Q: The target is DNA polymerase V from Moraxellaceae: MTSTYPLTAFEIKPVVITTETYHIPIALERVSAGFPSPAAEYMDGSIDLNKHLIKNKKSTFIVRVNSMSMRDAGISIDDELVVDRSVTAECGDIVIALINNEFTVKTLIIETLESDQQKVWLRAENPEFKSIYPRDNEDIEVWGVVTAVIKNVYKRRRKRS

The starting nanobody, numbered sequentially along its chain, is: QVQLQESGGGLVQAGGSLRLSCAKSGRTSIRGLMGWFRQAPGKEREFVAAISRSGDDTNYADSVKGRFTILRDKGMNTAYLQMNSLEPEDTAVYYCAAGIQSGPRAGRYLFWGQGTQVTVSS

In silico complex, binder last:
């Protein structure tokens, strides 16, 4: 059975469907910088991360970032994007788009011109990278909408093998 | 800019058939879902049918299921609406629309045609 993924599948993975539920407590109040709340204040309830992050299992994918073009949106190399293909894309959404069969991560811009015509382009959130304005005979397809960013900030040194 | 051009409208007797066509043209090709809407006199514009970019996924309004079929020619950027068993209630201006996402249920329609009149007489 051939894959249904459009291009480079090593950077895009479907989410795993499981019957196990992990409940993780949610803090009731925001944690202030420099003065943590007591732990008892966290215990209003719990969260199932799958239900928290995955609205529709069949349409949700993980995409690993390999570019700094979205740096100013808080997205860096090796971050993982939760991407939902069932979400209707709106102006200002961060999207995974296909340009000439290649994936890119950009901000979707939809502008209504004075003639009520629509202009669609893809904005990089880093001045060192070019935004994408489709040319004649180029296609834009919004493949999916980024709904969350998973950033691993724990960077303890690794033991040499 | 994307331009949509409808064709194939006209006058038809009840029980008859028509096939509408919608072609995308213009300087920028935006490839996503395509759909049909209609507006009857004195009514608000309503959804009729949509088809994904691939052609594999379709969606229909309940009022047209089983009578209308939406089709798509990937190589020509053209969508068709085959309308069978037409009834006087199908009389309306039919509009083609196109979006930038693949699926017919996760789409926003950004580009609209000028419309083509379909009149079904008894």
């Amino acid at each position: 059975m051939t894959s249904t993924y459009p291009l480079t599948a090593f950077e895009i993975k479907p989410v795993v469907i499981t019957t196990e539920t992990y409940h993780i407590p949610i803090a009731l109040e925001r944690v202030s910088a420099g003065f943590p709340s007591p732990a008892a204040e966290y215990m209003d309830g719990s969260i199932d991360l799958n239900k928290h992050l995955i609205k529709n299992k069949k349409s949700t994918f993980i995409v690993r970032v390999n570019s700094m073009s979205m740096r100013d949106a808080g997205i860096s190399i090796d971050d993982e994007l939760v991407v939902d293909r069932s979400v209707t894309a709106e102006c200002g959404d961060i999207v995974i788009a296909l340009i000439n069969n290649e994936f890119t991560v950009k901000t979707l811009i939809i502008e209504t011109l004075e003639s009520d015509q629509q202009k669609v382009w893809l904005r990089a959130e880093n001045p060192e990278f070019k935004s994408i304005y489709p040319r004649d005979n180029e296609d834009i397809e919004v493949w999916g909408v980024v709904t969350a960013v998973i950033k691993n900030v724990y960077k303890r040194r690794r033991k040499r093998s | 800019q994307v331009q949509l051009q409808e064709s194939g409208g006209g006058l038809v007797q009840a029980g008859g058939s028509l096939r509408l066509s919608c072609a995308k043209s213009g300087r920028t090709s935006i490839r996503g879902l395509m759909g049909w809407f209609r507006q009857a006199p004195g009514k608000e514009r309503e959804f009729v049918a949509a088809i994904s970019r691939s052609g594999d996924d379709t969606n229909y309004a309940d009022s047209v299921k089983g009578r209308f079929t939406i089709l798509r020619d990937k190589g020509m950027n053209t969508a068709y609406l085959q309308m069978n068993s037409l009834e006087p209630e199908d009389t309306a201006v039919y509009y083609c629309a196109a979006g930038i996402q693949s699926g017919p249920r996760a789409g926003r329609y950004l580009f609209w045609g000028q419309g083509t009149q379909v009149t079904v007489s008894s």

A: All structures and binding effects discussed here come from a model's predictions, not from experiments.

Q: What happens when the nanobody takes R31V and S102L?

A: The variant ranks far worse than the start. Originally, R31 in CDR1 forms a salt bridge with target D139, and S102 in CDR3 hydrogen-bonds to target E141. Hydrophobic side chains can do neither, which may explain the drop, though the variant has no reliable pose to inspect.

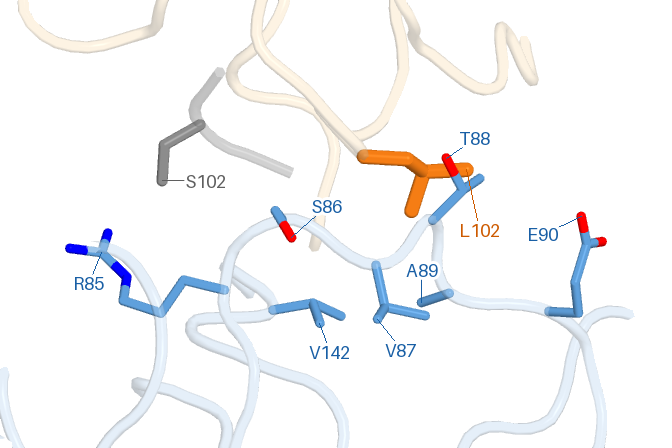
S102L is laid onto the earlier pose near target R85 to E90 and V142, with the old side chain gray, the new orange and the target blue. Throughout, dashed lines are the polar contacts of just the one model drawn; some don't hold up in repeat predictions, and the text doesn't count them.

Q: What about S29R with I100P?

A: This pair is predicted to diminish binding. Binder S29 hydrogen-bonds to target D139, while I100 rests against target L108, V120 and V142 and pairs backbones with V142. The new pose is uncertain, but proline lacks an amide hydrogen and could disrupt that pairing.

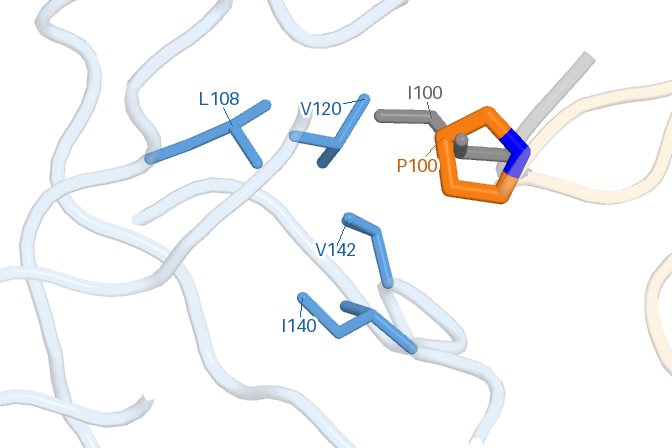
I100P is shown with target L108, V120, I140 and V142.

Q: And R105K with G107N, in CDR3?

A: The ranking is about the same, so the start stays. Binder R105 has no stable contact and G107 only grazes target T88; both replacements also just graze it. The pose shifts, with binder R108 gaining hydrogen bonds to the target backbone and R53 losing its salt bridge to target E141, so gains and losses may cancel.

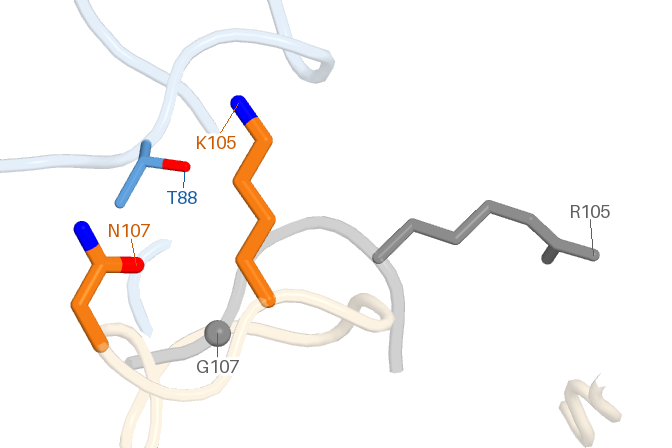
G107N and R105K appear beside target T88, with the old binder laid onto the new pose.

Q: How do Q101F and A106T fare?

A: By the model, this variant is far less likely to bind. Binder Q101 hydrogen-bonds to the backbone of target V87 and A89, and A106 lies against target S86. No dependable pose emerges. Phenylalanine's side chain cannot make those bonds, a plausible cost, though threonine may contribute.

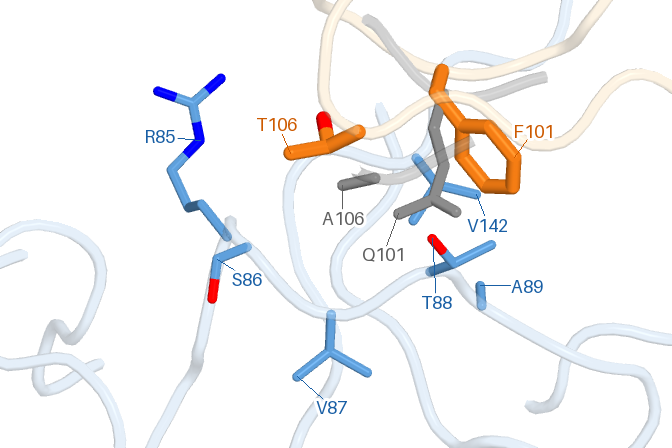
Q101F and A106T are shown with target R85 to A89 and V142.

Q: What do R105S and A106K do?

A: They rank worse. Binder R105 has no lasting contact to lose, while lysine puts bulk and charge where alanine meets target S86. That may fit poorly, but the variant cannot be placed confidently enough to tell.

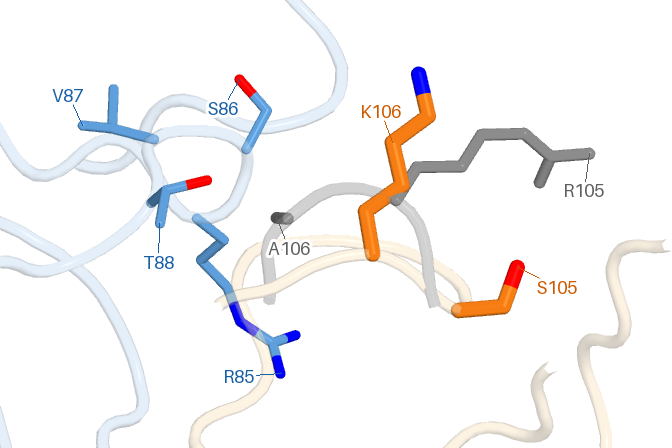
A106K and R105S are laid onto the earlier pose beside target R85 to T88.

Q: What about I30G and R31F, in CDR1?

A: Together they are predicted to boost binding, giving the best design so far. Where I30 only brushes target I140, G30 forms a backbone hydrogen bond with target E138. F31 trades arginine's salt bridge with target D139 for packing against Q118, K119 and V120. As the pose shifts, the backbone of binder G32 bonds to D139, and binder R27 loses its salt bridge to target D136. Glycine may let the loop approach closely while the ring anchors it.

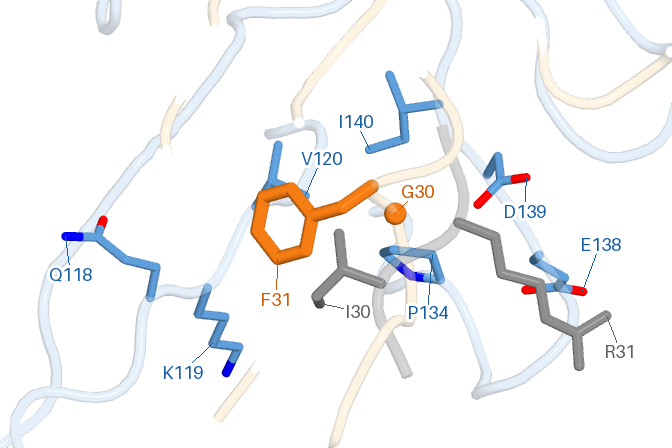
R31F and I30G appear with target Q118 to V120 and E138 to I140, the old binder laid onto the new pose.

Q: Building on that, what do R53P and A106P do?

A: The variant ranks better and becomes the best design so far. In CDR2, R53's salt bridge with target D139 gives way to proline packing against D139 and E141. Position 106 loses its faint contact with target T88. In the shifted pose, binder G30 gains backbone hydrogen bonds to target D139 and I140. The prolines may steady their loops, but neither can be credited alone.

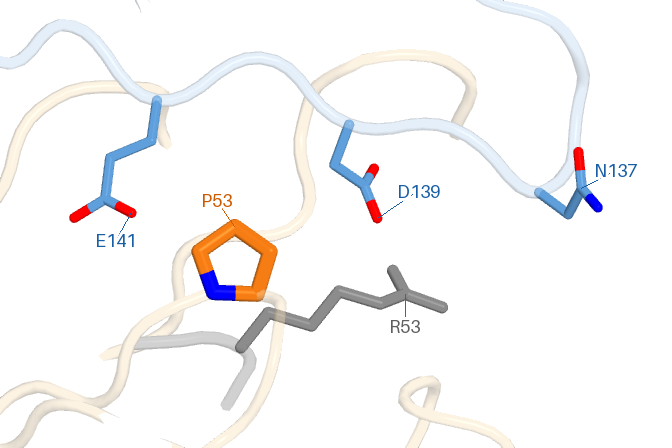
R53P is shown with target N137, D139 and E141.

Q: How about adding G32D and R108F?

A: This is predicted to diminish binding sharply. Binder G32 bonds through its backbone to target D139, whereas aspartate brings a like charge close to it. Binder R108 hydrogen-bonds to target T88 and the backbone of R85, S86 and V87; phenylalanine only packs there. Repulsion and lost hydrogen bonds could both matter.

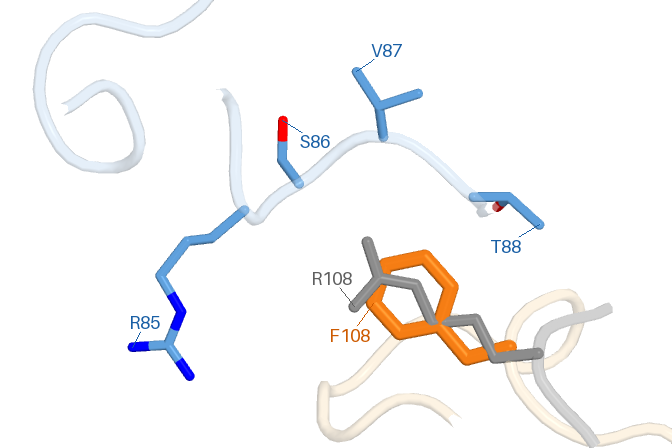
R108F is shown beside target R85 to T88.

Q: And G32Y with D57E?

A: That variant ranks far worse. Y32 loses the backbone bond to target D139 and merely skims Q118 and V120. Binder D57 has no steady contact, but the longer glutamate approaches the negative target E141. The pose moves and binder G30 loses backbone bonds, suggesting a dislodged CDR1.

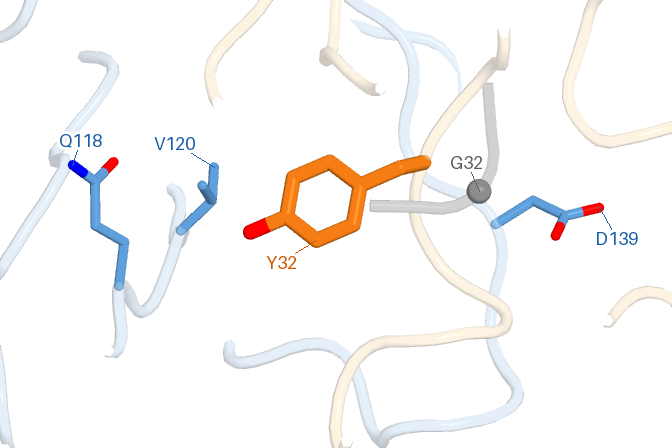
G32Y is shown with target Q118, V120 and D139.

Q: What comes of P53Y and R108Q?

A: The model makes this variant less likely to bind. Y53 still packs against target D139 and adds a hydrogen bond to the N137 backbone, but loses proline's contact with E141. Q108 stays against target T88 without arginine's hydrogen bonds, perhaps because it is shorter and has fewer donors.

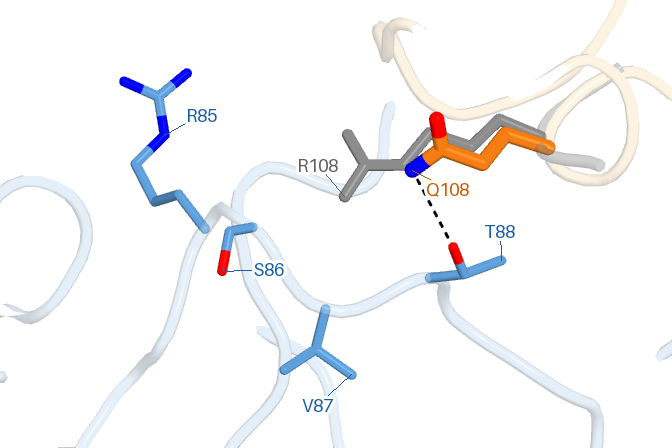
R108Q is shown beside target R85 to T88.

Q: What does R105P do alone?

A: It makes the nanobody more likely to bind, by the model, and is carried forward. Arginine and proline both just brush target T88, so contacts do not explain the gain. Proline may favor a useful CDR3 shape.

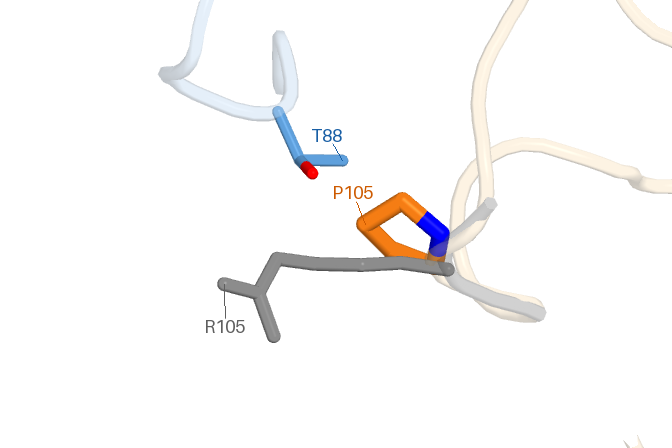
R105P is shown near target T88.

Q: And I100L?

A: Predicted binding is essentially unchanged, and I100 stays. Leucine keeps the backbone bond with target V142 and the packing against L108 and V120, while exchanging side-chain contact with V142 for I110 and I140. This hydrophobic patch seems to accept either shape.

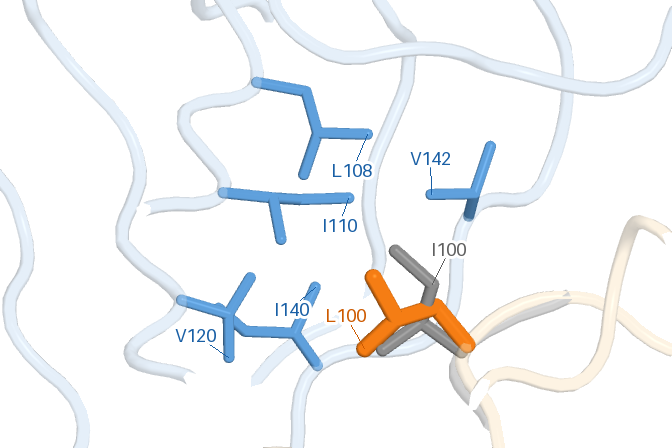
I100L is shown among target L108, I110, V120, I140 and V142.

Q: How does G30R with S52N compare?

A: It ranks far worse than the best design so far. R30 gains a salt bridge with target D136 and keeps glycine's backbone bond to I140, but loses the one to E138. Binder S29 also lets go of D136, and N52 loses serine's light contact with target E141. The salt bridge apparently cannot make up for these losses.

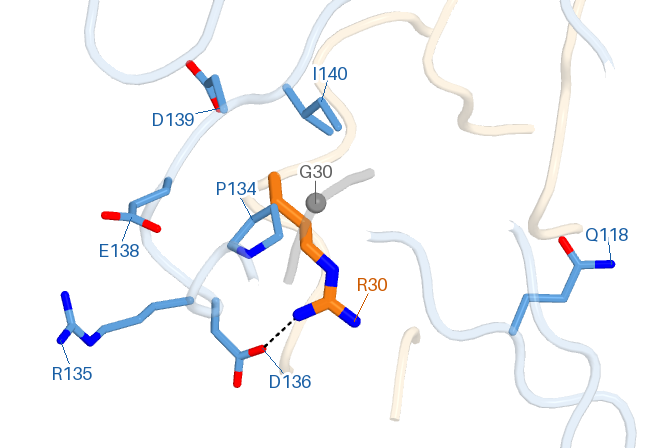
G30R is shown with target Q118, P134 to D136 and E138 to I140.

Q: What about G30K and S52T instead?

A: These edits are predicted to diminish binding greatly. The pose shifts, and K30 makes a backbone hydrogen bond to target E141 in place of glycine's bonds to E138 and I140. T52 loses serine's slight contact with E141. Neighboring CDR1 contacts also go, so the loop may fit poorly with a side chain at 30.

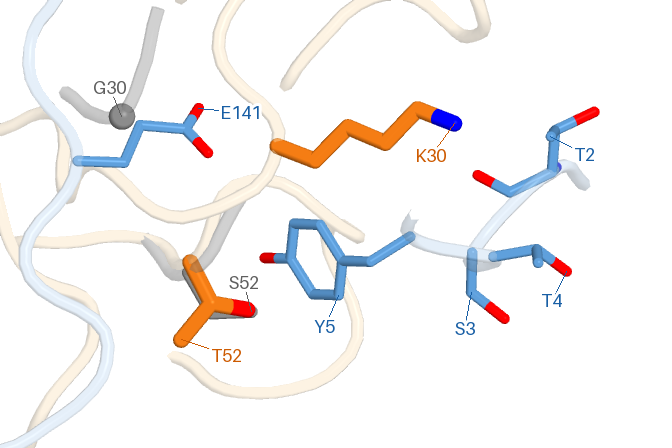
G30K and S52T appear with target T2 to Y5 and E141, the old binder laid onto the new pose.

Q: What if G30I and F31R restore the starting residues?

A: The variant is much less likely to bind, by the model. I30 packs against target V120 and P134 but lacks glycine's backbone bonds. R31 leaves phenylalanine's site on target Q118 and V120, regaining the D139 salt bridge and pairing backbones with I140. This supports glycine and phenylalanine as a pair, without separating their roles.

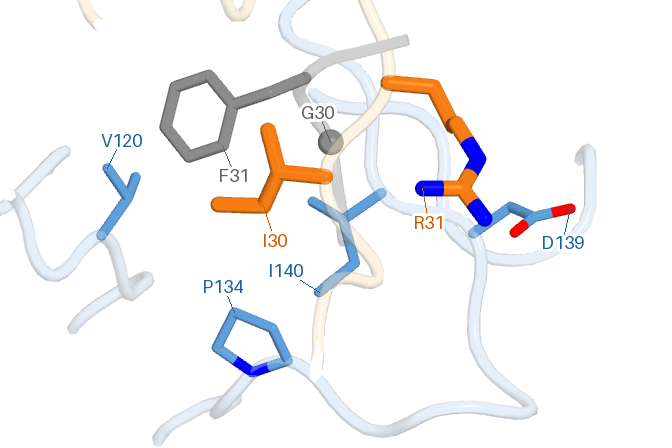
F31R and G30I appear with target V120, P134, D139 and I140, the old binder laid onto the new pose.

Q: What does S52E do?

A: It ranks far worse. Serine only grazes target E141, while glutamate sets a negative charge beside it, and binder G30 loses its backbone bond to target I140. Repulsion is the likely cause, despite a new salt bridge between binder R108 and target E90.

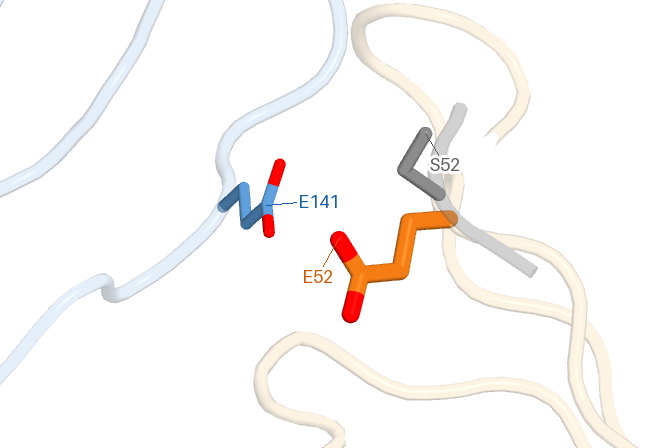
S52E is shown beside target E141.

Q: Which design is best overall?

A: The one carrying I30G, R31F, R53P, R105P and A106P ranks far better than the start and has a confidently predicted interface: QVQLQESGGGLVQAGGSLRLSCAKSGRTSGFGLMGWFRQAPGKEREFVAAISPSGDDTNYADSVKGRFTILRDKGMNTAYLQMNSLEPEDTAVYYCAAGIQSGPPPGRYLFWGQGTQVTVSS

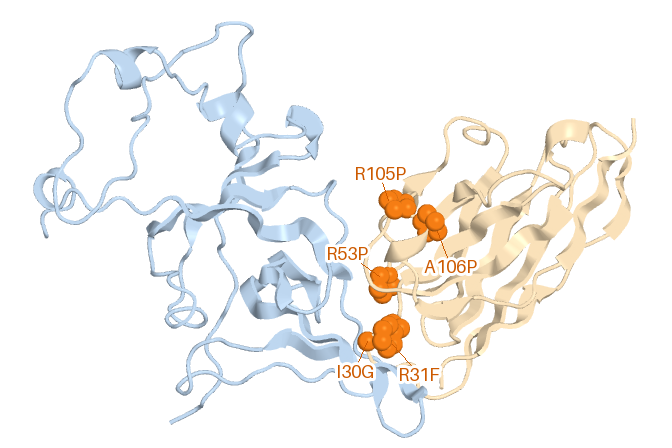
The final complex shows the target in pale blue and the binder in pale orange, with side chains that differ from the start as orange spheres.

Q: So what does this target want from a binder?

A: The predictions favor backbone hydrogen bonds backed by hydrophobic packing. In CDR1, that means glycines at 30 and 32 against target E138 to I140, and an aromatic F31 on target Q118 and V120. In CDR3, they favor isoleucine or leucine at 100 for the target's L108 and V120 patch, with the hydrogen-bond donors Q101 and R108 facing the target's S86 to A89 loop. Proline is favored at 105 and, as a pair, at 53 and 106.

They argue against acidic residues at binder positions 32, 52 and 57, near target D139 and E141, against bulky side chains at 30 and 32, and against proline at 100. Of these warnings, only the one at 52 rests on an edit made alone.